The starting design is an antibody Fv modelled against the BRICHOS domain of human leukocyte cell-derived chemotaxin 1.

Target: GSGAEEAIAVNDFQNGITGIRFAGGEKCYIKAQVKARIPEVGAVTKQSISSKLEGKIMPVKYEENSLIWVAVDQPVKDNSFLSSKVLELCGDLPIFWL

Starting design: VH: QVQLQESGPGLVKPSETLSLTCTVSGFSIDDYIWHWVRQAPGKGLEWLGVIFDAGTTYYNTPFTSRLTISVDTSKNQFSLKLSSVTAADTAVYYCARDELFYIDHWGQGTLVTVSS VL: EIVLTQSPDFQSVTPKEKVTITCRASQSVRKELHWYQQKPDQSPKLLIKHASKSISGIPSRFSGSGSGTDFTLTINSLEAEDAATYYCQQEFTFKGTFGQGTKLEIK

Computed backbone of the complex, before any changes:
């Protein structure tokens, strides 16, 4: 709702993962990127889109309570599959799959 | 090589608006997070605020009613406006680049004096 | 609002000594604490990020440690050029906060 909280998202298109971190939050969230067909918008290719968005620091607004509804209860034990940018976004925070 | 250069008037009268610009070279302003920090003579660093490449800002609480930070991507610049200044706003003003939640580069700083 | 309190405010030091500066946060910032050096009439410079991570180009005598609320910057074998003011800073809340600074002078 109108109480949406400030967060930052970072994309790792090579591994198909988006990281999400809230201001002052105690959790970092990751989600698998949707593999559904990319909508056609002009002449932009999949590689061009991925190149432009890879690693970008994207301010976003979410209700964290909405993410809590879908997040896995247990934090990730082995984070070696995450890119350096997603790991830096998450810092020392426990990481939860959405 | 990242270079950050503050520019603007060095003298501002009380009750007026302090206005500064940071010109960024070596990197696109869109790829990073940008801060303004100030330092009154003989005092410590005081964080003023931050702007993300999409225009989202966070301000230090005492400044929320007086401070505006904005970005001009076409000029690779970001700016500070601080309204209703007093002598307490006399300081060296720094712009700074943030990689991801830590500042990795600082401008030279520019002294702004608030005086009649 | 997070407050960072450094200790000491000032220290007179001898070259070759080990120097320790502390920073205490009013609430946990986990490992999101960074250290900066400011020499007289110069801009600050990043020394340590994320409590303990080294920065390319910074002498190895500088190290950081800590997590949560208590953090330490250590200078192993101080050199004269290390006379400066040192600041801790957090951005855990996306709002920056600096400690009040610790000034080191050479005896």
């Amino acid at each position: 709702g109108s109480g949406a909280e400030e967060a930052i998202a970072v994309n790792d298109f090579q591994n198909g993962i988006t990281g999400i971190r809230f201001a002052g939050g105690e959790k970092c969230y990751i989600k698998a990127q949707v593999k559904a067909r990319i909508p056609e918008v002009g002449a932009v290719t999949k590689q061009s889109i991925s190149s432009k968005l890879e690693g970008k620091i994207m301010p976003v607004k979410y209700e964290e309570n909405s993410l809590i509804w879908v997040a896995v209860d247990q934090p990730v034990k082995d984070n070696s599959f995450l890119s350096s940018k997603v790991l830096e976004l998450c810092g020392d925070l426990p990481i939860f799959w959405l | 090589q990242v270079q950050l250069q503050e520019s603007g008037p060095g003298l501002v009268k009380p009750s007026e608006t302090l206005s500064l610009t940071c010109t960024v070279s070596g990197f696109s302003i869109d790829d990073y997070i940008w801060h303004w920090v100030r330092q009154a003579p003989g005092k410590g660093l005081e964080w003023l605020g931050v702007i993300f490449d999409a225009g989202t800002t966070y301000y230090n609480t005492p400044f929320t009613s007086r401070l505006t930070i904005s970005v001009d991507t076409s000029k690779n610049q970001f700016s500070l406006k601080l309204s209703s200044v007093t002598a307490a706003d006399t300081a060296v003003y720094y712009c700074a680049r943030d990689e991801l939640f830590y500042i990795d580069h600082w401008g030279q700083g520019t002294l702004v004096t608030v005086s009649s | 609002e997070i407050v960072l309190t450094q200790s000491p405010d000032f220290q007179s030091v001898t070259p070759k000594e080990k120097v320790t500066i502390t920073c205490r946060a009013s609430q946990s910032v986990r490992k999101e604490l960074h250290w900066y050096q400011q020499k007289p009439d110069q801009s600050p410079k990043l020394l340590i990020k994320h409590a303990s991570k080294s920065i390319s180009g910074i002498p190895s005598r500088f190290s950081g440690s800590g997590s949560g609320t208590d953090f330490t910057l250590t200078i192993n074998s101080l050199e004269a050029e290390d006379a400066a003011t040192y600041y801790c800073q957090q951005e855990f809340t996306f709002k920056g906060t600096f400690g009040q600074g610790t000034k080191l002078e050479i005896k």

Residues are numbered sequentially along each chain. Heavy-chain Phe52, Leu100 and Phe101 cover a hydrophobic surface formed by target Ile8, Ile57, Pro59 and Leu89. Light-chain Phe94 lies against target Ala7, Ile8, Phe22 and Ala23, and salt bridges reach target Lys85, Glu88 and Asp92. All structures and effects on binding described here come from computation rather than experiment. Each trial is compared with the parent, the best design up to that point.

## Trial 1: light-chain 31 and 94

Changing light-chain lysine 31 to asparagine and phenylalanine 94 to glutamate is expected to reduce affinity sharply. The variant cannot be placed reliably, so its contacts are unknown. A charge would plausibly suit the nonpolar surroundings of Phe94 poorly, but the substitutions are not separated.

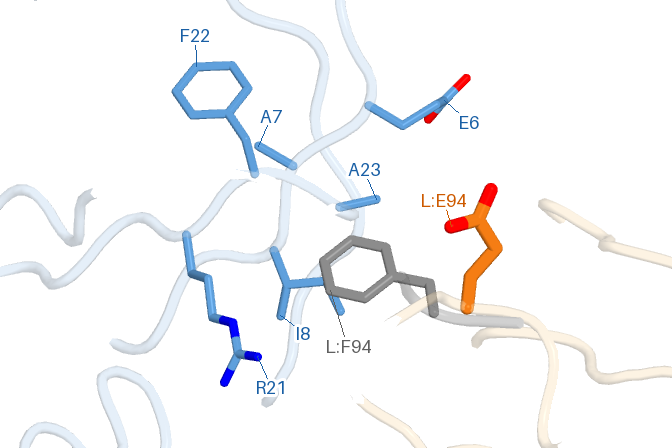
Light-chain phenylalanine 94 (gray) to glutamate (orange), with target Ala7, Ile8, Phe22 and Ala23 (blue). Dashes in these pictures mark polar contacts in a single prediction; a bond that most other predictions lack is treated as absent in the text.

## Trial 2: heavy-chain 33, light-chain 31

Heavy-chain isoleucine 33 to leucine with light-chain lysine 31 to threonine leaves predicted affinity essentially unchanged. Leu33 still touches target Ile57, and Thr31 adds a hydrogen bond to target Asp92. Losses elsewhere, including a salt bridge to target Glu88, may offset this. The parent stays.

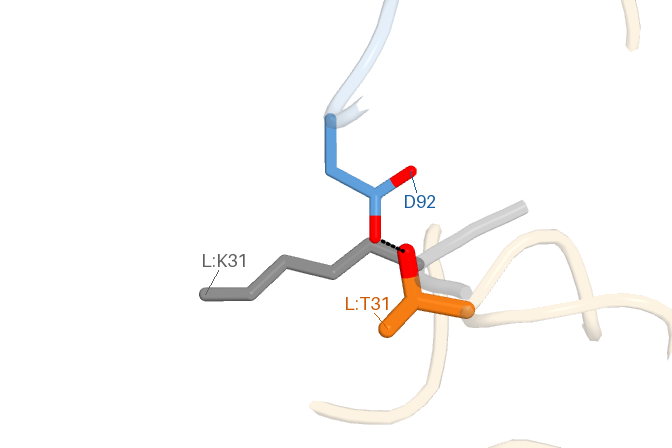
Light-chain lysine 31 to threonine, beside target Asp92.

## Trial 3: light-chain 92

Light-chain phenylalanine 92 to tyrosine is expected to have little effect on affinity and is not retained. Tyrosine adds hydrogen bonds to the backbone of target Gly24 and Gly25 but gives up contact with Leu93, apparently an even exchange.

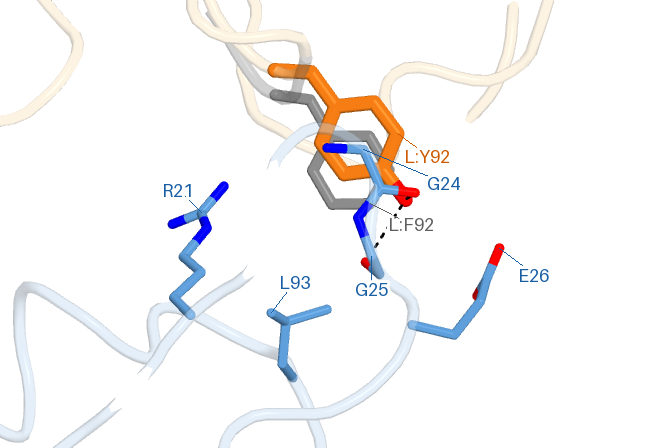
Light-chain phenylalanine 92 to tyrosine, with target Gly24, Gly25 and Leu93.

## Trial 4: heavy-chain 53, light-chain 31 and 92

Combining heavy-chain aspartate 53 to alanine with light-chain lysine 31 to threonine and phenylalanine 92 to tyrosine probably reduces predicted affinity, so the parent stands. Thr31 and Tyr92 form their earlier hydrogen bonds, but light-chain Arg30 loses its salt bridge to target Asp92. Asp53 only grazes target Ile57, so its own contacts explain little.

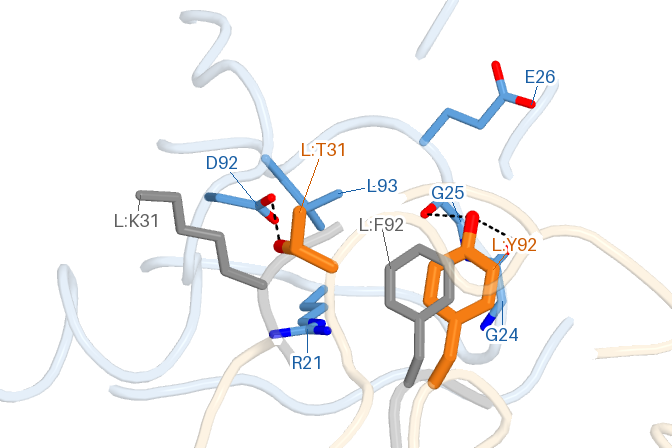
Light-chain phenylalanine 92 to tyrosine and lysine 31 to threonine, with target Gly24, Gly25 and Asp92.

## Trial 5: heavy-chain 58, light-chain 32

Heavy-chain tyrosine 58 to arginine and light-chain glutamate 32 to phenylalanine are together expected to enhance affinity, and this variant becomes the parent. Arg58 replaces a hydrogen bond to target Glu6 with a salt bridge. Phe32 rests against target Arg21 and Gly91, which the glutamate scarcely reaches, and removes a negative charge near Asp92. Either substitution could account for the gain.

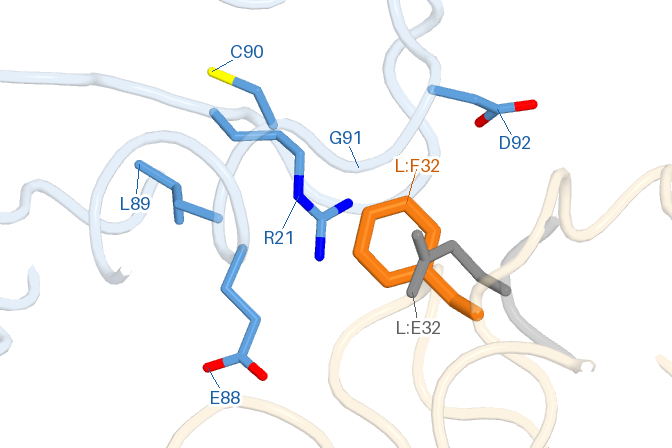
Light-chain glutamate 32 to phenylalanine, with target Arg21, Gly91 and Asp92.

## Trial 6: light-chain 31

On its own, light-chain lysine 31 to threonine is expected to enhance affinity slightly and is carried forward. Both side chains lie against target Asp92, so the contacts do not explain this small difference.

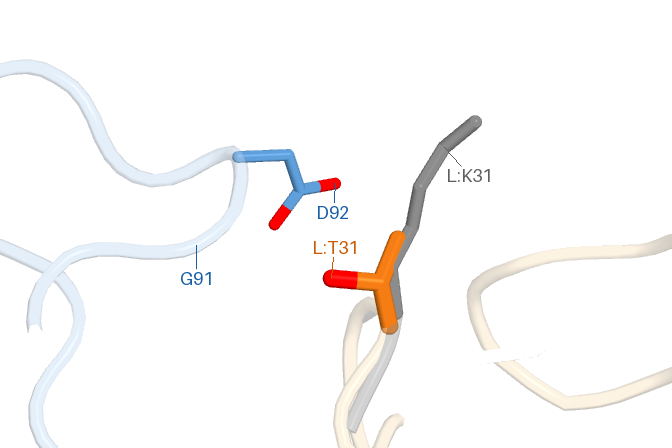
Light-chain lysine 31 to threonine, near target Gly91 and Asp92.

## Trial 7: light-chain 32 and 92

With light-chain phenylalanine 32 to tryptophan and phenylalanine 92 to serine, a large reduction in affinity is expected. Trp32 extends to target Cys90 and Leu93. Ser92 keeps the backbone hydrogen bonds but loses the ring's packing against target Gly24, Gly25 and Leu93, and light-chain Arg30 loses a salt bridge to target Glu26. The missing ring is a plausible cause, although the bulkier tryptophan may contribute.

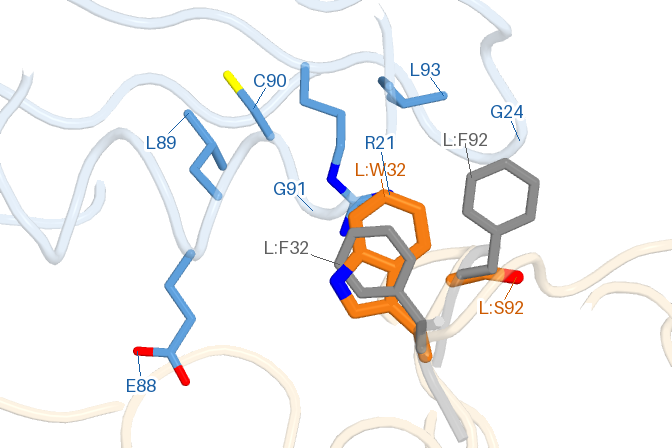
Light-chain phenylalanine 32 to tryptophan and phenylalanine 92 to serine, with target Arg21, Gly24 and Leu93.

## Trial 8: light-chain 92

Applied to the current parent, light-chain phenylalanine 92 to tyrosine leaves expected affinity about the same and is not kept. Hydrogen bonds to target Gly24 and Gly25 again come at the expense of Leu93 contact. Polar contacts elsewhere, with target Glu26 and Glu88, also disappear.

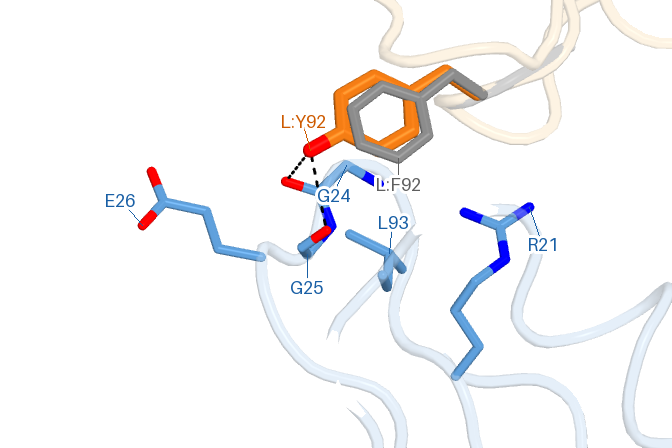
Light-chain phenylalanine 92 to tyrosine, with target Gly24, Gly25, Glu26 and Leu93.

## Trial 9: heavy-chain 58, light-chain 50

Heavy-chain arginine 58 to threonine plus light-chain histidine 50 to tyrosine is predicted to be neutral for affinity, and the parent remains. Position 58 loses its salt bridge to target Glu6, while Tyr50 touches target Glu88 without the histidine's hydrogen bond. Neither polar contact therefore appears essential, though added packing of heavy-chain Phe52 against target Ile57 may compensate.

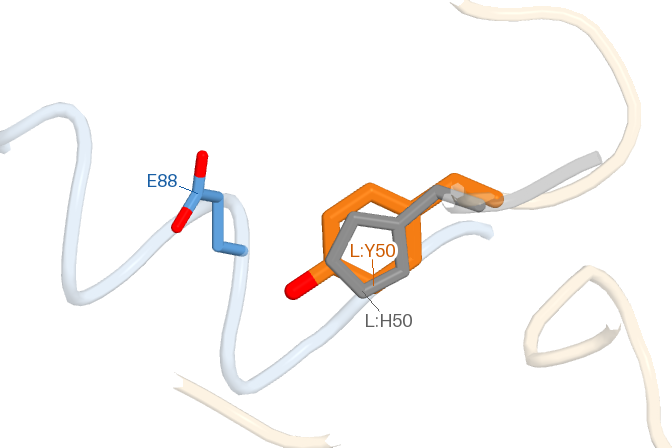
Light-chain histidine 50 to tyrosine, beside target Glu88.

## Trial 10: heavy-chain 54, light-chain 92

Pairing heavy-chain alanine 54 to aspartate with light-chain phenylalanine 92 to tyrosine is expected to enhance affinity, and both enter the parent. Asp54 meets target Pro59, whereas the parent's alanine has no stable contact, and Tyr92 makes its usual hydrogen bonds. Because Tyr92 alone is neutral in trial 8, the comparison points to Asp54, at least alongside the tyrosine. The contacts reveal no role for its charge.

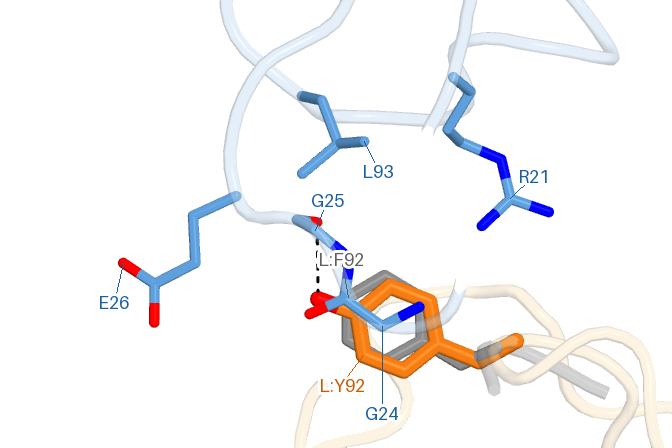
Light-chain phenylalanine 92 to tyrosine, with target Arg21, Gly24 and Gly25.

## Trial 11: heavy-chain 58 and 101, light-chain 32

Heavy-chain arginine 58 to histidine and phenylalanine 101 to tryptophan, with light-chain phenylalanine 32 to glutamine, are expected to reduce affinity greatly. His58 forms a hydrogen bond to target Glu6 in place of the salt bridge, and Trp101 trades target Leu89 for Arg21. Gln32 hardly reaches target Arg21 and Gly91. Since trial 9 tolerates losing Arg58, altered packing at the other positions seems the likelier cause.

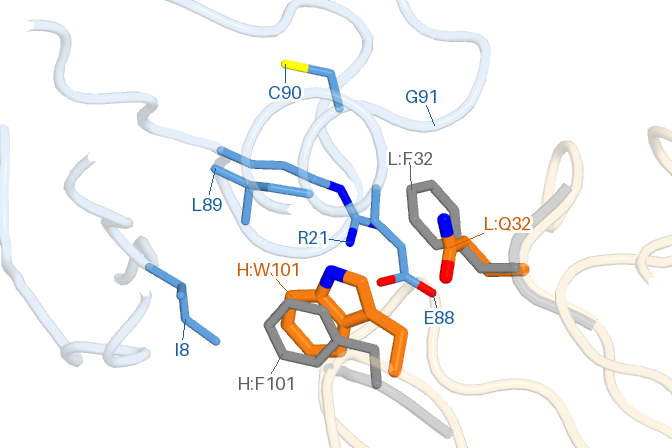
Heavy-chain phenylalanine 101 to tryptophan and light-chain phenylalanine 32 to glutamine, with target Ile8, Arg21, Leu89 and Gly91.

## Trial 12: heavy-chain 33 and 101, light-chain 95

For heavy-chain isoleucine 33 to leucine and phenylalanine 101 to threonine, with light-chain lysine 95 to arginine, enhanced affinity is expected, and all are carried forward. Leu33 maintains contact with target Ile57. Thr101 exchanges packing against target Ile8 and Leu89 for a hydrogen bond to Glu88. Arg95 forms a salt bridge to target Glu6, where lysine has no lasting contact. These polar pairings may explain the gain, but neither is tested alone.

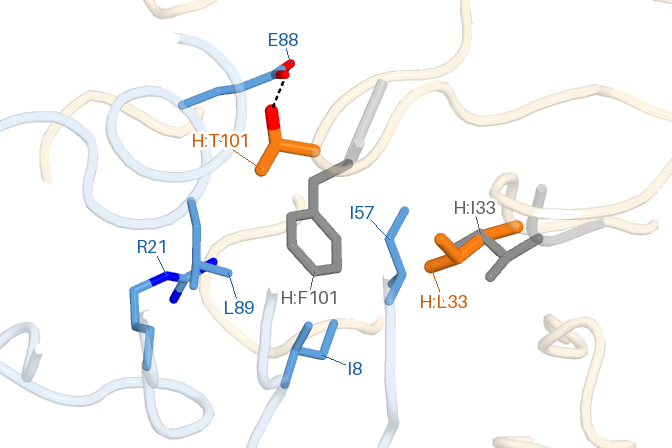
Heavy-chain phenylalanine 101 to threonine and isoleucine 33 to leucine, with target Ile8, Ile57, Glu88 and Leu89.

## Trial 13: heavy-chain 100

Heavy-chain leucine 100 to lysine is expected to reduce affinity. Leucine sits among target Val10, Ile57, Lys85, Glu88 and Leu89, whereas lysine lies against Ile8 and Val10 and hydrogen-bonds to the Ala9 backbone. The pose shifts, and heavy-chain Leu33 and Phe52 leave target Ile57, suggesting that this largely hydrophobic site accommodates a charge poorly.

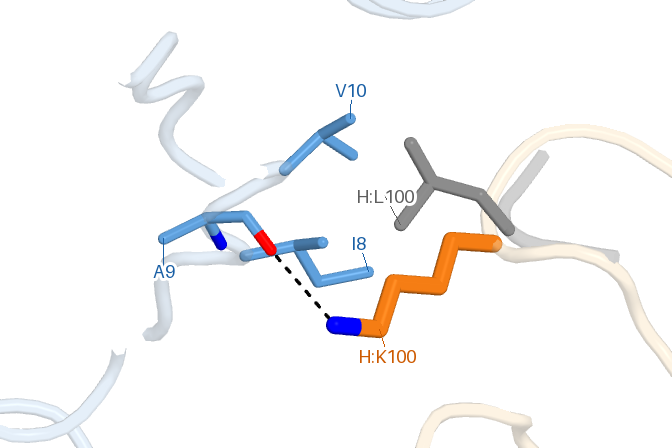
Heavy-chain leucine 100 to lysine, with the parent overlaid on the new pose near target Ile8, Ala9 and Val10.

## Trial 14: heavy-chain 56 and 100, light-chain 94

Changing heavy-chain threonine 56 to valine and leucine 100 to arginine, along with light-chain phenylalanine 94 to tryptophan, is expected to reduce affinity severely. Val56 loses contact with target Pro59. Arg100 pairs with target Glu88 but approaches the like charge of Lys85, and heavy-chain Leu33 and Phe52 again leave target Ile57. Trp94 preserves the phenylalanine's contacts. The resemblance to trial 13 implicates position 100 without excluding the others.

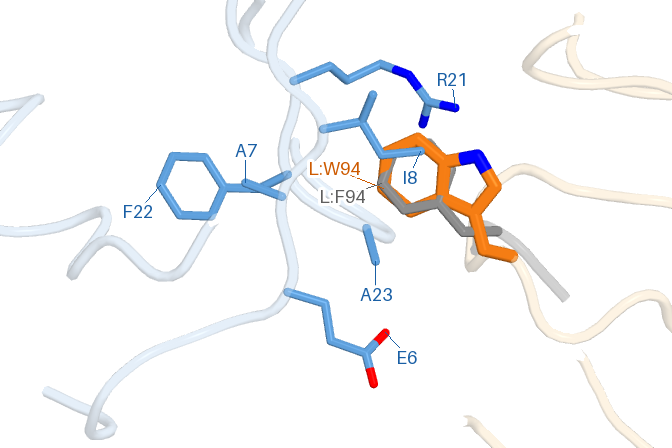
Light-chain phenylalanine 94 to tryptophan, with target Ala7, Ile8, Arg21, Phe22 and Ala23.

## The resulting design

The trial 12 variant ranks highest, with predicted affinity far above that of the starting design.

Final design: VH: QVQLQESGPGLVKPSETLSLTCTVSGFSIDDYLWHWVRQAPGKGLEWLGVIFDDGTTRYNTPFTSRLTISVDTSKNQFSLKLSSVTAADTAVYYCARDELTYIDHWGQGTLVTVSS VL: EIVLTQSPDFQSVTPKEKVTITCRASQSVRTFLHWYQQKPDQSPKLLIKHASKSISGIPSRFSGSGSGTDFTLTINSLEAEDAATYYCQQEYTFRGTFGQGTKLEIK

It carries heavy-chain Leu33, Asp54, Arg58 and Thr101, and light-chain Thr31, Phe32, Tyr92 and Arg95.

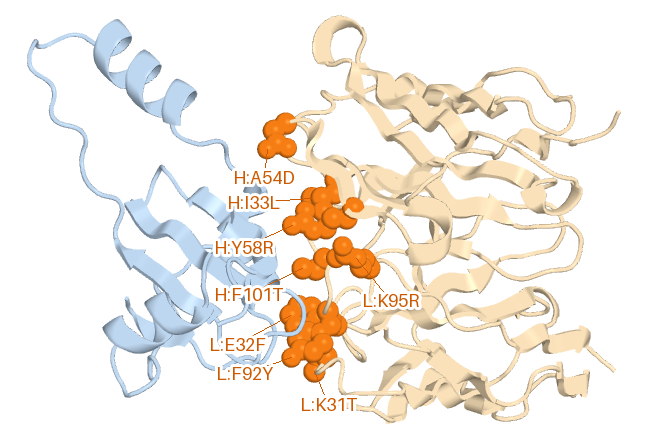
The final complex, with the target pale blue, the binder pale orange and side chains that differ from the start as orange spheres.

The predictions favor a hydrophobic centre, with heavy-chain Phe52 and Leu100 and an aliphatic residue at 33 covering target Ile8, Val10, Ile57, Pro59 and Leu89. In the light chain they favor aromatic rings: Phe32 against target Arg21 and Gly91, phenylalanine or tyrosine at 92 beside target Gly24, and Phe94 over target Ile8 and Phe22.

Around this centre, the preferred designs have heavy-chain Asp54 by target Pro59, light-chain Thr31 by target Asp92, heavy-chain Thr101 by target Glu88, and arginine facing target Glu6. The last two preferences rest on combined substitutions.

The predictions argue against positive charge at heavy-chain 100 and, less directly, against replacing the light-chain rings with smaller polar or charged side chains. Extra hydrogen bonds need not raise predicted affinity when they displace existing packing.